Mutating a minibinder against a diguanylate cyclase

The target was a diguanylate cyclase from Gammaproteobacteria, possibly a single domain of the full protein. Its site lay along a helix bearing both hydrophobic and charged side chains, flanked by the N-terminal loop and a stretch near the C-terminus. The binder had 66 residues and met this site with two helices. All structures and binding effects described here were computed, and none was measured.

Target sequence: MASTDNLTGLSNSRSFYLDLGNEILRSIRYKHVFSLSYIDIDNFKSINDSIGHLKGDELLISVARCLISSLRKTDIIARLGGDEFAVIFPETSQEEVKSAFAKASEELKYRMRKNKWQVSFSVGIVTFETLPMDIKEAMKIADELMYSVKNNKKNDVAFKVWQGKA

Starting binder sequence: NEEETKEERKERKKQIKRIEKMLKKAKKEKKEPEKSLKGGDEEAEAEIEFYEEYIRMLEEDLAELQ

Folding the sequences together gives this model.
């Protein structure tokens, strides 16, 4: 029944799910868009196996700290488990989220290089301009976008505007 | 509860209060689209359905914590 990830101190998956629901309701009430990102560390298991679990944990903590320091205070950051992270960007359009994530991406690349961790990230970012059917659908859309990057070339960020089912 | 530490009980009670606050807010806010639906705004139905699903989720989480 914890609300945070013990390793990183970020929100955990359960708390993130509730926070996503709350943001969808805020978007209904105030007629604002929001953006949702899923982030995966490319080849983390291989890297963790080669540098050891303690160094893998240091990598995860560094990613968490980087996201916290480079994103807005109102952005909601979570570790979903393993090497997966997620971010809710309240009241944030696609143009705005592209700018916000570019800053975070540069800081992530710098931190990984500084620590000599040869990792990259597969990222899916969805901007919701219409109401998703439910919280599970919102998460699925962002998750599938992230996995499309991971299953293709990795080390990339894909953007999508959700305007409902076609 | 028979196996819960003091710290775990404190965290559980915090989470209960958080969910109760979220639930109260969601129920209050759902009244706005309900008024719109009565006034003929057919699009309010989708908003009401989202509130109802979220309220159901919060109620389930609250029951699990209690």
């Amino acid at each position: 029944m914890a609300s945070t990830d013990n390793l990183t101190g970020l929100s955990n998956s359960r708390s993130f799910y509730l926070d996503l629901g709350n943001e969808i309701l805020r978007s209904i009430r105030y007629k604002h868009v929001f953006s949702l990102s899923y982030i995966d560390i490319d080849n983390f298991k291989s890297i963790n196996d080669s540098i050891g679990h303690l160094k893998g944990d240091e990598l995860l903590i560094s990613v968490a700290r980087c996201l916290i320091s480079s994103l807005r205070k109102t952005d909601i950051i979570a570790r979903l488990g393993g090497d997966e992270f997620a971010v809710i960007f309240p009241e944030t359009s696609q143009e705005e989220v592209k700018s916000a994530f570019a800053k975070a991406s540069e800081e992530l690349k710098y931190r990984m290089r500084k620590n000599k961790w040869q990792v990259s990230f597969s990222v899916g970012i969805v901007t919701f301009e219409t109401l998703p059917m439910d919280i599970k659908e919102a998460m699925k859309i962002a998750d599938e976008l992230m996995y499309s990057v991971k299953n293709n070339k990795k080390n990339d960020v894909a953007f999508k505007v959700w305007q409902g089912k076609a | 509860n028979e196996e819960e530490t003091k710290e775990e009980r404190k965290e559980r009670k915090k989470q209960i209060k958080r969910i109760e606050k979220m639930l109260k807010k969601a129920k209050k806010e759902k009244k706005e689209p309900e008024k719109s639906l009565k006034g003929g705004d057919e699009e309010a139905e989708a908003e009401i359905e989202f509130y109802e699903e979220y309220i159901r989720m919060l109620e389930e989480d609250l029951a699990e914590l209690q």

In the starting model, binder F50, Y51, Y54 and M57 on helix 2 covered a hydrophobic patch that included target I24, L25, I28 and I135. Around it, binder R18 formed a salt bridge with target D19, binder E29 with target R29, and binder D61 and E64 with target R14. Each variant was made from the best design so far and compared with it.

A63K replaced an alanine on binder helix 2 that had no steady contact with the target. Carrying A63K, the binder was predicted to attach less firmly, and the starting design was kept. The variant could not be placed on the target with confidence. Since the alanine lay outside the interface, the contacts did not explain this result.

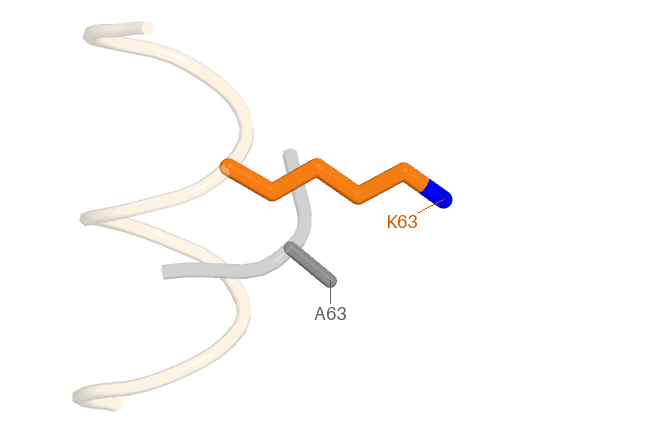
A63K, with no target residue near enough to draw; close-ups show the old side chain in gray, the new one in orange and target residues in blue. Only one of the repeated predictions is pictured each time, with dashes for its possible hydrogen bonds; the description keeps to bonds found in a majority of the models.

L65A shortened a leucine near the end of helix 2 that rested against target M1. Given L65A, the variant was expected to fall short of the starting design in binding, and it was dropped. No reliable binding pose emerged. The leucine may have provided a hydrophobic hold at the edge of the site that alanine was too short to keep.

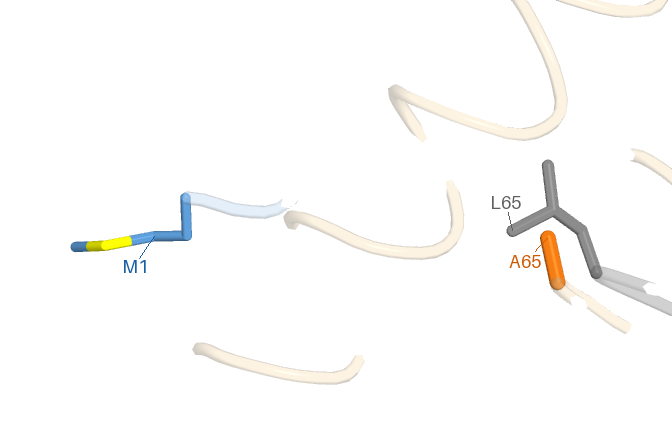
L65A beside target M1.

Q15E changed a glutamine on helix 1 that only grazed target S3. With Q15E, the modelled binder appeared to bind more tightly, and it became the best design so far. E15 lay against target A2 and S3. Elsewhere, binder L58 gained contact with target L18 and binder D61 packed against target R14, while binder F50 lost target I28. A negative charge may have suited the surroundings of the target's N-terminus, although no salt bridge from E15 was seen.

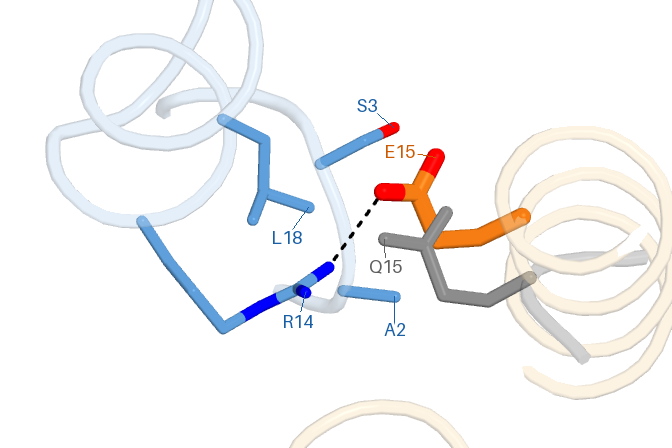
Q15E with target A2, S3, R14 and L18.

Y51F removed the hydroxyl from a helix 2 tyrosine that packed against target L25. Taken on its own, Y51F appeared to be neutral for predicted binding, so the tyrosine stayed. F51 kept the contact with target L25, though binder F50 lost target M133. The hydroxyl had made no hydrogen bond to the target, which probably explained why it could be spared.

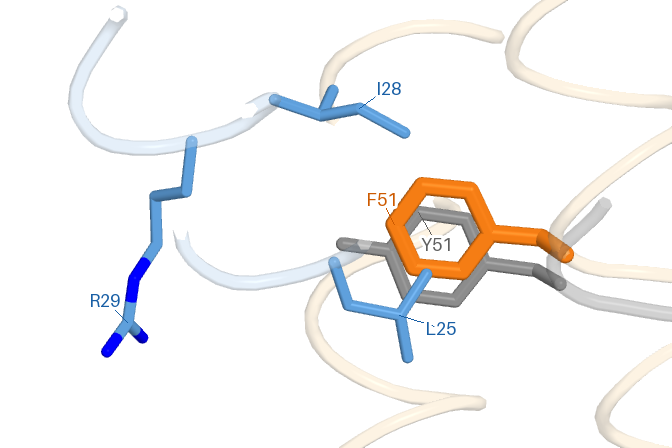
Y51F with target L25, I28 and R29.

E32A trimmed a helix 1 glutamate that lay against target R29. The computed verdict on this variant was strongly detrimental, and it was set aside. The binder no longer had a dependable pose. An acidic side chain beside the arginine may have helped to position this end of the helix, although the modelled contact had been packing rather than a salt bridge.

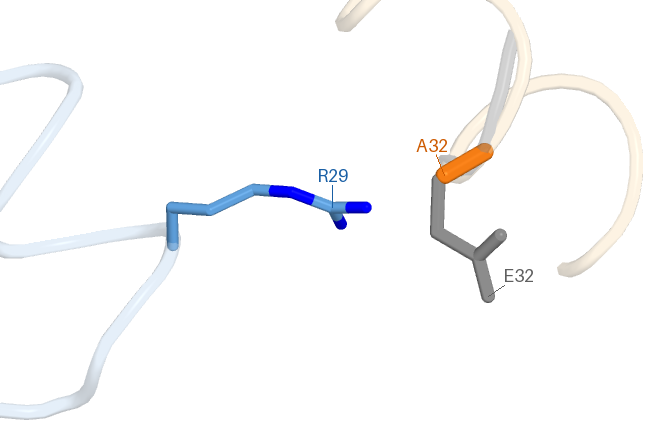
E32A near target R29, with the variant overlaid on the earlier design's pose.

Y51S exchanged the tyrosine resting on target L25 for a small polar residue. This mutation within the binding region had a roughly neutral influence on predicted binding and was not adopted. S51 hardly reached target L25, and binder Y54 lost target I135. However, binder E43 gained a salt bridge with target K31, binder F50 regained target I28, and binder D61 formed a backbone hydrogen bond with target R14. Together with Y51F, this suggested that the ring at position 51 was dispensable, perhaps because other contacts could compensate.

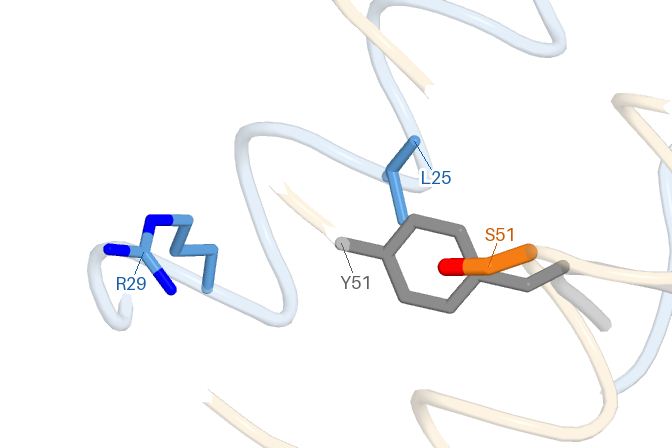
Y51S with target L25 and R29.

E11M+F50Y altered both helices. Binder E11 had touched target M1 and A2 and hydrogen-bonded to target S3 and T4, while binder F50 had packed against target I24, L25, M133, D134 and I135. Carrying both mutations, the binder was predicted to attach less firmly, and neither was kept. M11 made no lasting contact. Y50 gained target I28 and hydrogen bonds to the backbone of target P132 and M133, but left target L25 and I135, and binder Y54 also lost target I135. Either the missing hydrogen bonds at position 11 or the disturbed hydrophobic packing could have been responsible.

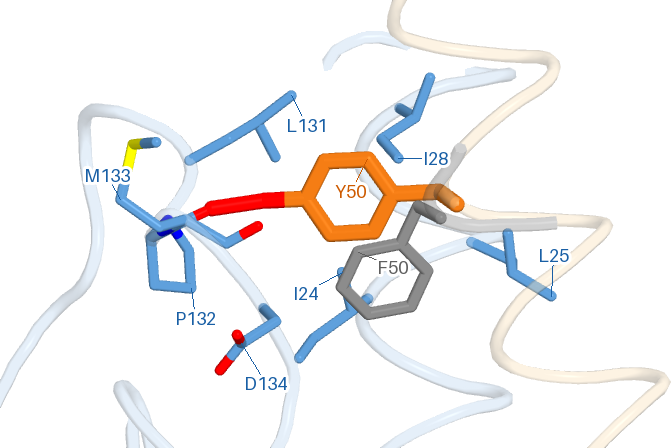
F50Y with target I24, L25, I28 and L131 through D134.

E15Q+Y54I restored the original glutamine in place of the glutamate touching target A2 and S3. It also replaced binder Y54, which hydrogen-bonded to the backbone of target L18 and packed against target L18, G21, N22, L25 and I135. Given these mutations, the variant was expected to fall far short of the best design so far, and it was discarded. Its placement on the target was uncertain. Q15 had been compatible with a pose in the starting design, which cast suspicion on Y54I, but the two effects were not separated.

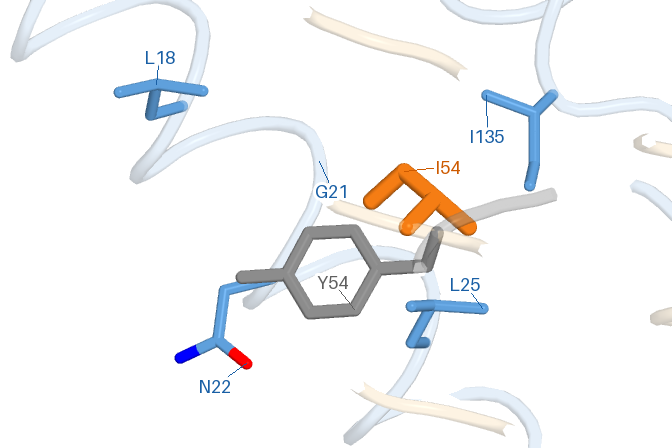
Y54I with target L18, G21, N22, L25 and I135.

Y54N put a short amide in place of the same tyrosine, which spanned the patch from target L18 to I135. With Y54N, the binder appeared in the prediction to bind far less tightly, so Y54 was retained. No convincing pose was found. Asparagine probably could neither cover the surface that the ring had covered nor reach the backbone of target L18.

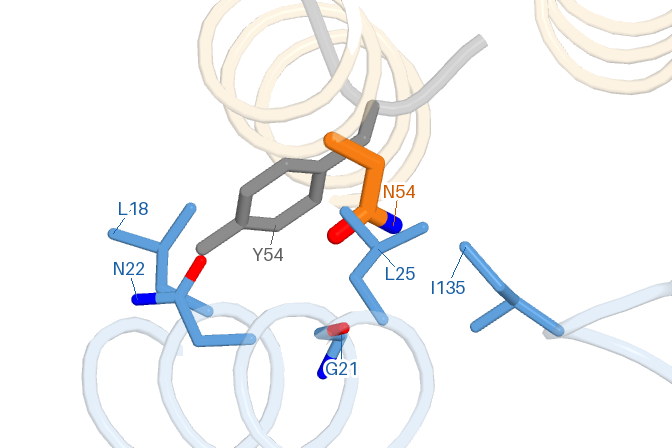
Y54N with target L18, G21, N22, L25 and I135.

E8M+L58F changed a helix 1 glutamate touching target M1 and a helix 2 leucine touching target L18. Taken together, the mutations appeared to disfavor predicted binding strongly, and both were dropped. The model gave no trustworthy arrangement of the complex. A rigid ring may have crowded target L18, or the loss of an acid near the target's N-terminus may have mattered; neither mutation was tested alone.

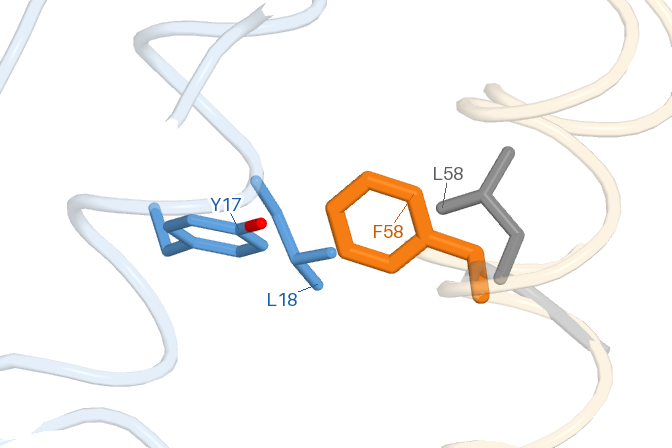
L58F near target Y17 and L18, with the variant overlaid on the earlier design's pose.

L58A cut back the leucine that packed against target L18. The computed verdict was strongly detrimental, and the leucine stayed. This variant also lacked a reliable pose. Alanine likely left a gap beside target L18, suggesting that position 58 needed a hydrophobic side chain of about leucine's size.

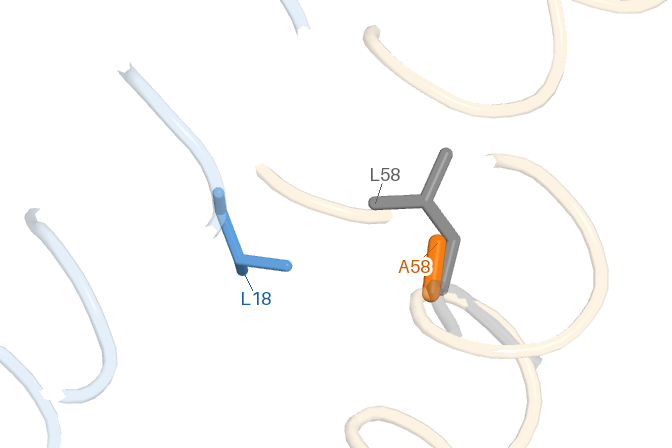
L58A near target L18, with the variant overlaid on the earlier design's pose.

E15K reversed the charge of the binder residue lying against target A2 and S3. This mutation within the binding region was predicted to disfavor binding strongly and was rejected. The binder could not be confidently positioned. Glutamate had outperformed glutamine here and lysine fared poorly, an order consistent with a preference for negative charge, possibly owing to the target's nearby R14 and N-terminus.

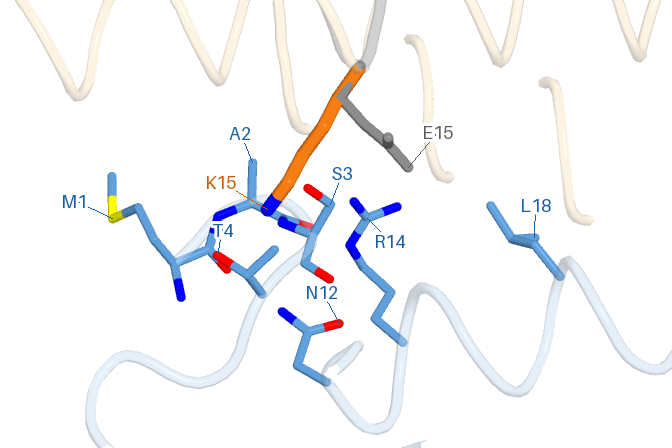
E15K near target M1 through T4, N12, R14 and L18, with the variant overlaid on the earlier design's pose.

F50M substituted a flexible chain for the ring that sat among target I24, L25, M133, D134 and I135. Carrying F50M, the binder was predicted to attach less firmly, so F50 remained. M50 reached target I28 but lost target I24 and D134. Binder E53 gained contact with target I135 and a salt bridge with target K136, while binder E47, Y54 and M57 lost target I28, L18 and Y17, respectively. The flat ring probably seated helix 2 on the patch better than methionine did.

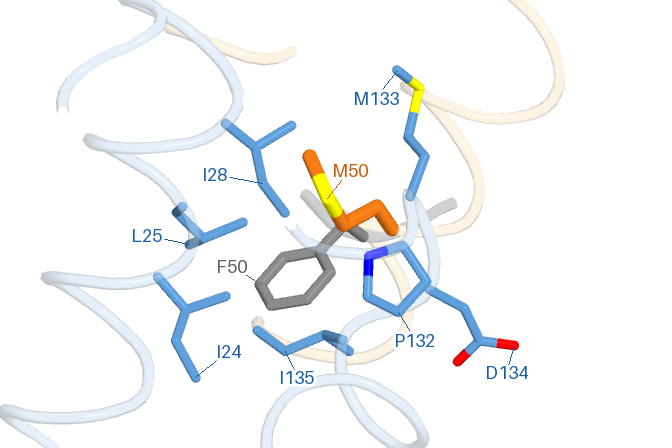
F50M with target I24, L25, I28 and P132 through I135.

D61A removed a helix 2 aspartate that packed against target R14 and formed a salt bridge with it. Given D61A, the variant was expected to surpass the best design so far by a wide margin, and it took that place. A61 still touched target R14, binder R12 and L65 gained target A2, and binder M57 gained target L18. An exposed salt bridge can be worth little once the cost of shedding water is paid. The smaller, helix-favoring alanine may also have let the binder settle closer.

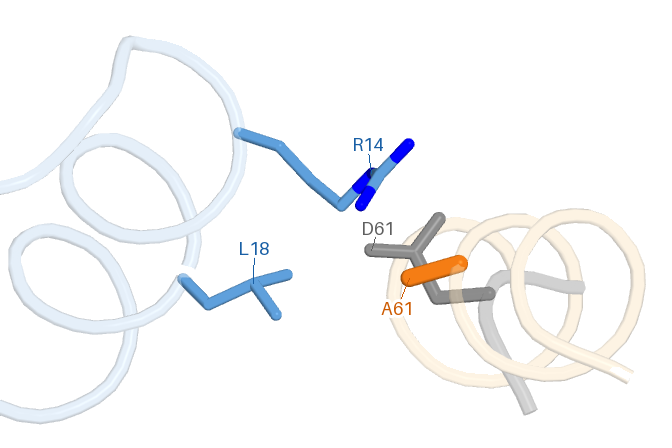
D61A with target R14 and L18.

E11D+M22Y made two changes on helix 1. Binder E11 had touched target M1 and hydrogen-bonded to target S3 and T4, and binder M22 had packed against target L18 and N22. With this pair, the modelled binder appeared to bind more tightly, and both mutations were carried forward. D11 kept target M1 and hydrogen-bonded to target S3 and the backbone of A2 and S3. Y22 preserved the methionine's contacts and added a hydrogen bond to target D19, while binder L65 lost target A2. The shorter acid or the new hydroxyl could have helped, but neither was tested separately.

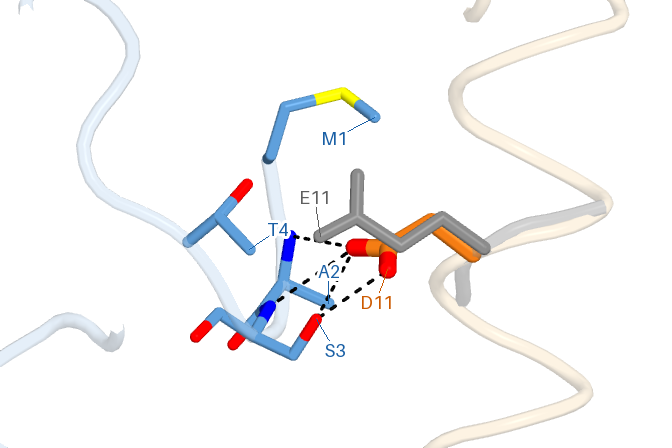
E11D with target M1, A2, S3 and T4.

R18M replaced a helix 1 arginine that hydrogen-bonded to target S15 and formed a salt bridge with target D19. Taken on its own, R18M appeared to disfavor predicted binding, and it was not kept. The binder adopted a different pose, with M18 against target I28. The arginine's polar contacts had probably helped to fix the binder's position, a role methionine could not fill.

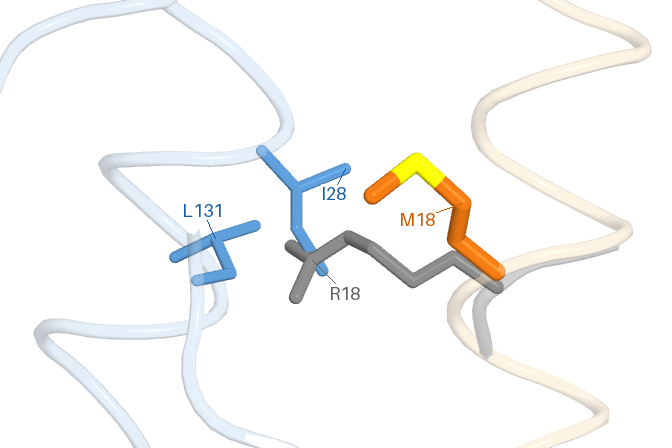
R18M with target I28 and L131, with the earlier binder overlaid on the variant's pose.

E29D+Y54N shortened the binder glutamate paired with target R29 and replaced the tyrosine that covered target L18, G21, N22, L25 and I135 and hydrogen-bonded to the backbone of L18 and N22. The computed verdict was detrimental, and both mutations were dropped. D29 kept the salt bridge and packed against target R29, but N54 touched only target G21 and L25. Binder F50 gained target I28, whereas binder Y22 and L58 lost target L18 and binder R12 lost target A2. Y54N was the likelier cause, given its earlier result alone, though in this background a pose survived.

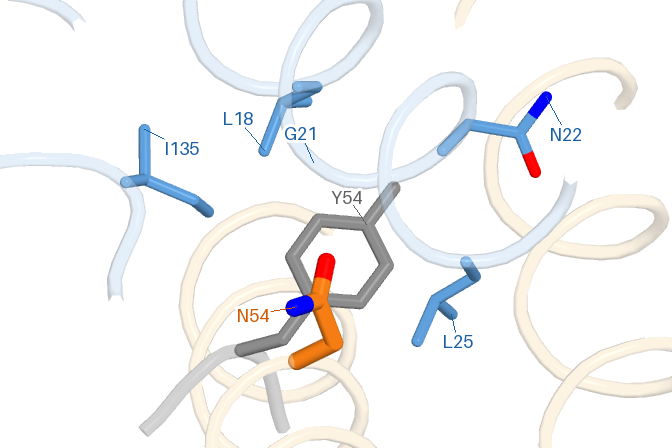
Y54N with target L18, G21, N22, L25 and I135.

The best design overall carried E11D+Q15E+M22Y+D61A. It was predicted to bind far better than the starting design, and its interface was modelled with confidence.

Final binder sequence: NEEETKEERKDRKKEIKRIEKYLKKAKKEKKEPEKSLKGGDEEAEAEIEFYEEYIRMLEEALAELQ

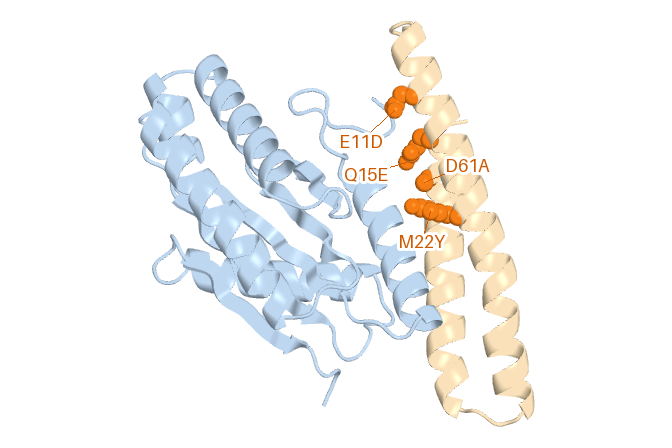
The whole final complex, with the target in pale blue, the binder in pale orange and side chains that differ from the start as orange spheres.

For this target, the predictions favored a hydrophobic center on binder helix 2: phenylalanine at 50 against target I24, L25, M133 and I135, tyrosine at 54 for both its packing and its backbone hydrogen bonds, and leucine at 58 against target L18. Position 51 tolerated phenylalanine or serine. Near target R14, alanine at binder 61 was much preferred to aspartate, and leucine at 65 was preferred to alanine.

On helix 1, the predictions favored glutamate at 15 beside the target's N-terminal loop, arginine at 18 facing target S15 and D19, and glutamate at 32 near target R29. Aspartate at 11 and tyrosine at 22, each making hydrogen bonds, were supported only as a pair. The changes to avoid, as modelled, were lysine at binder 15 or 63, loss of the ring at 50 or 54, shrinking of 32, 58 or 65 to alanine, and replacement of the arginine at 18 with methionine.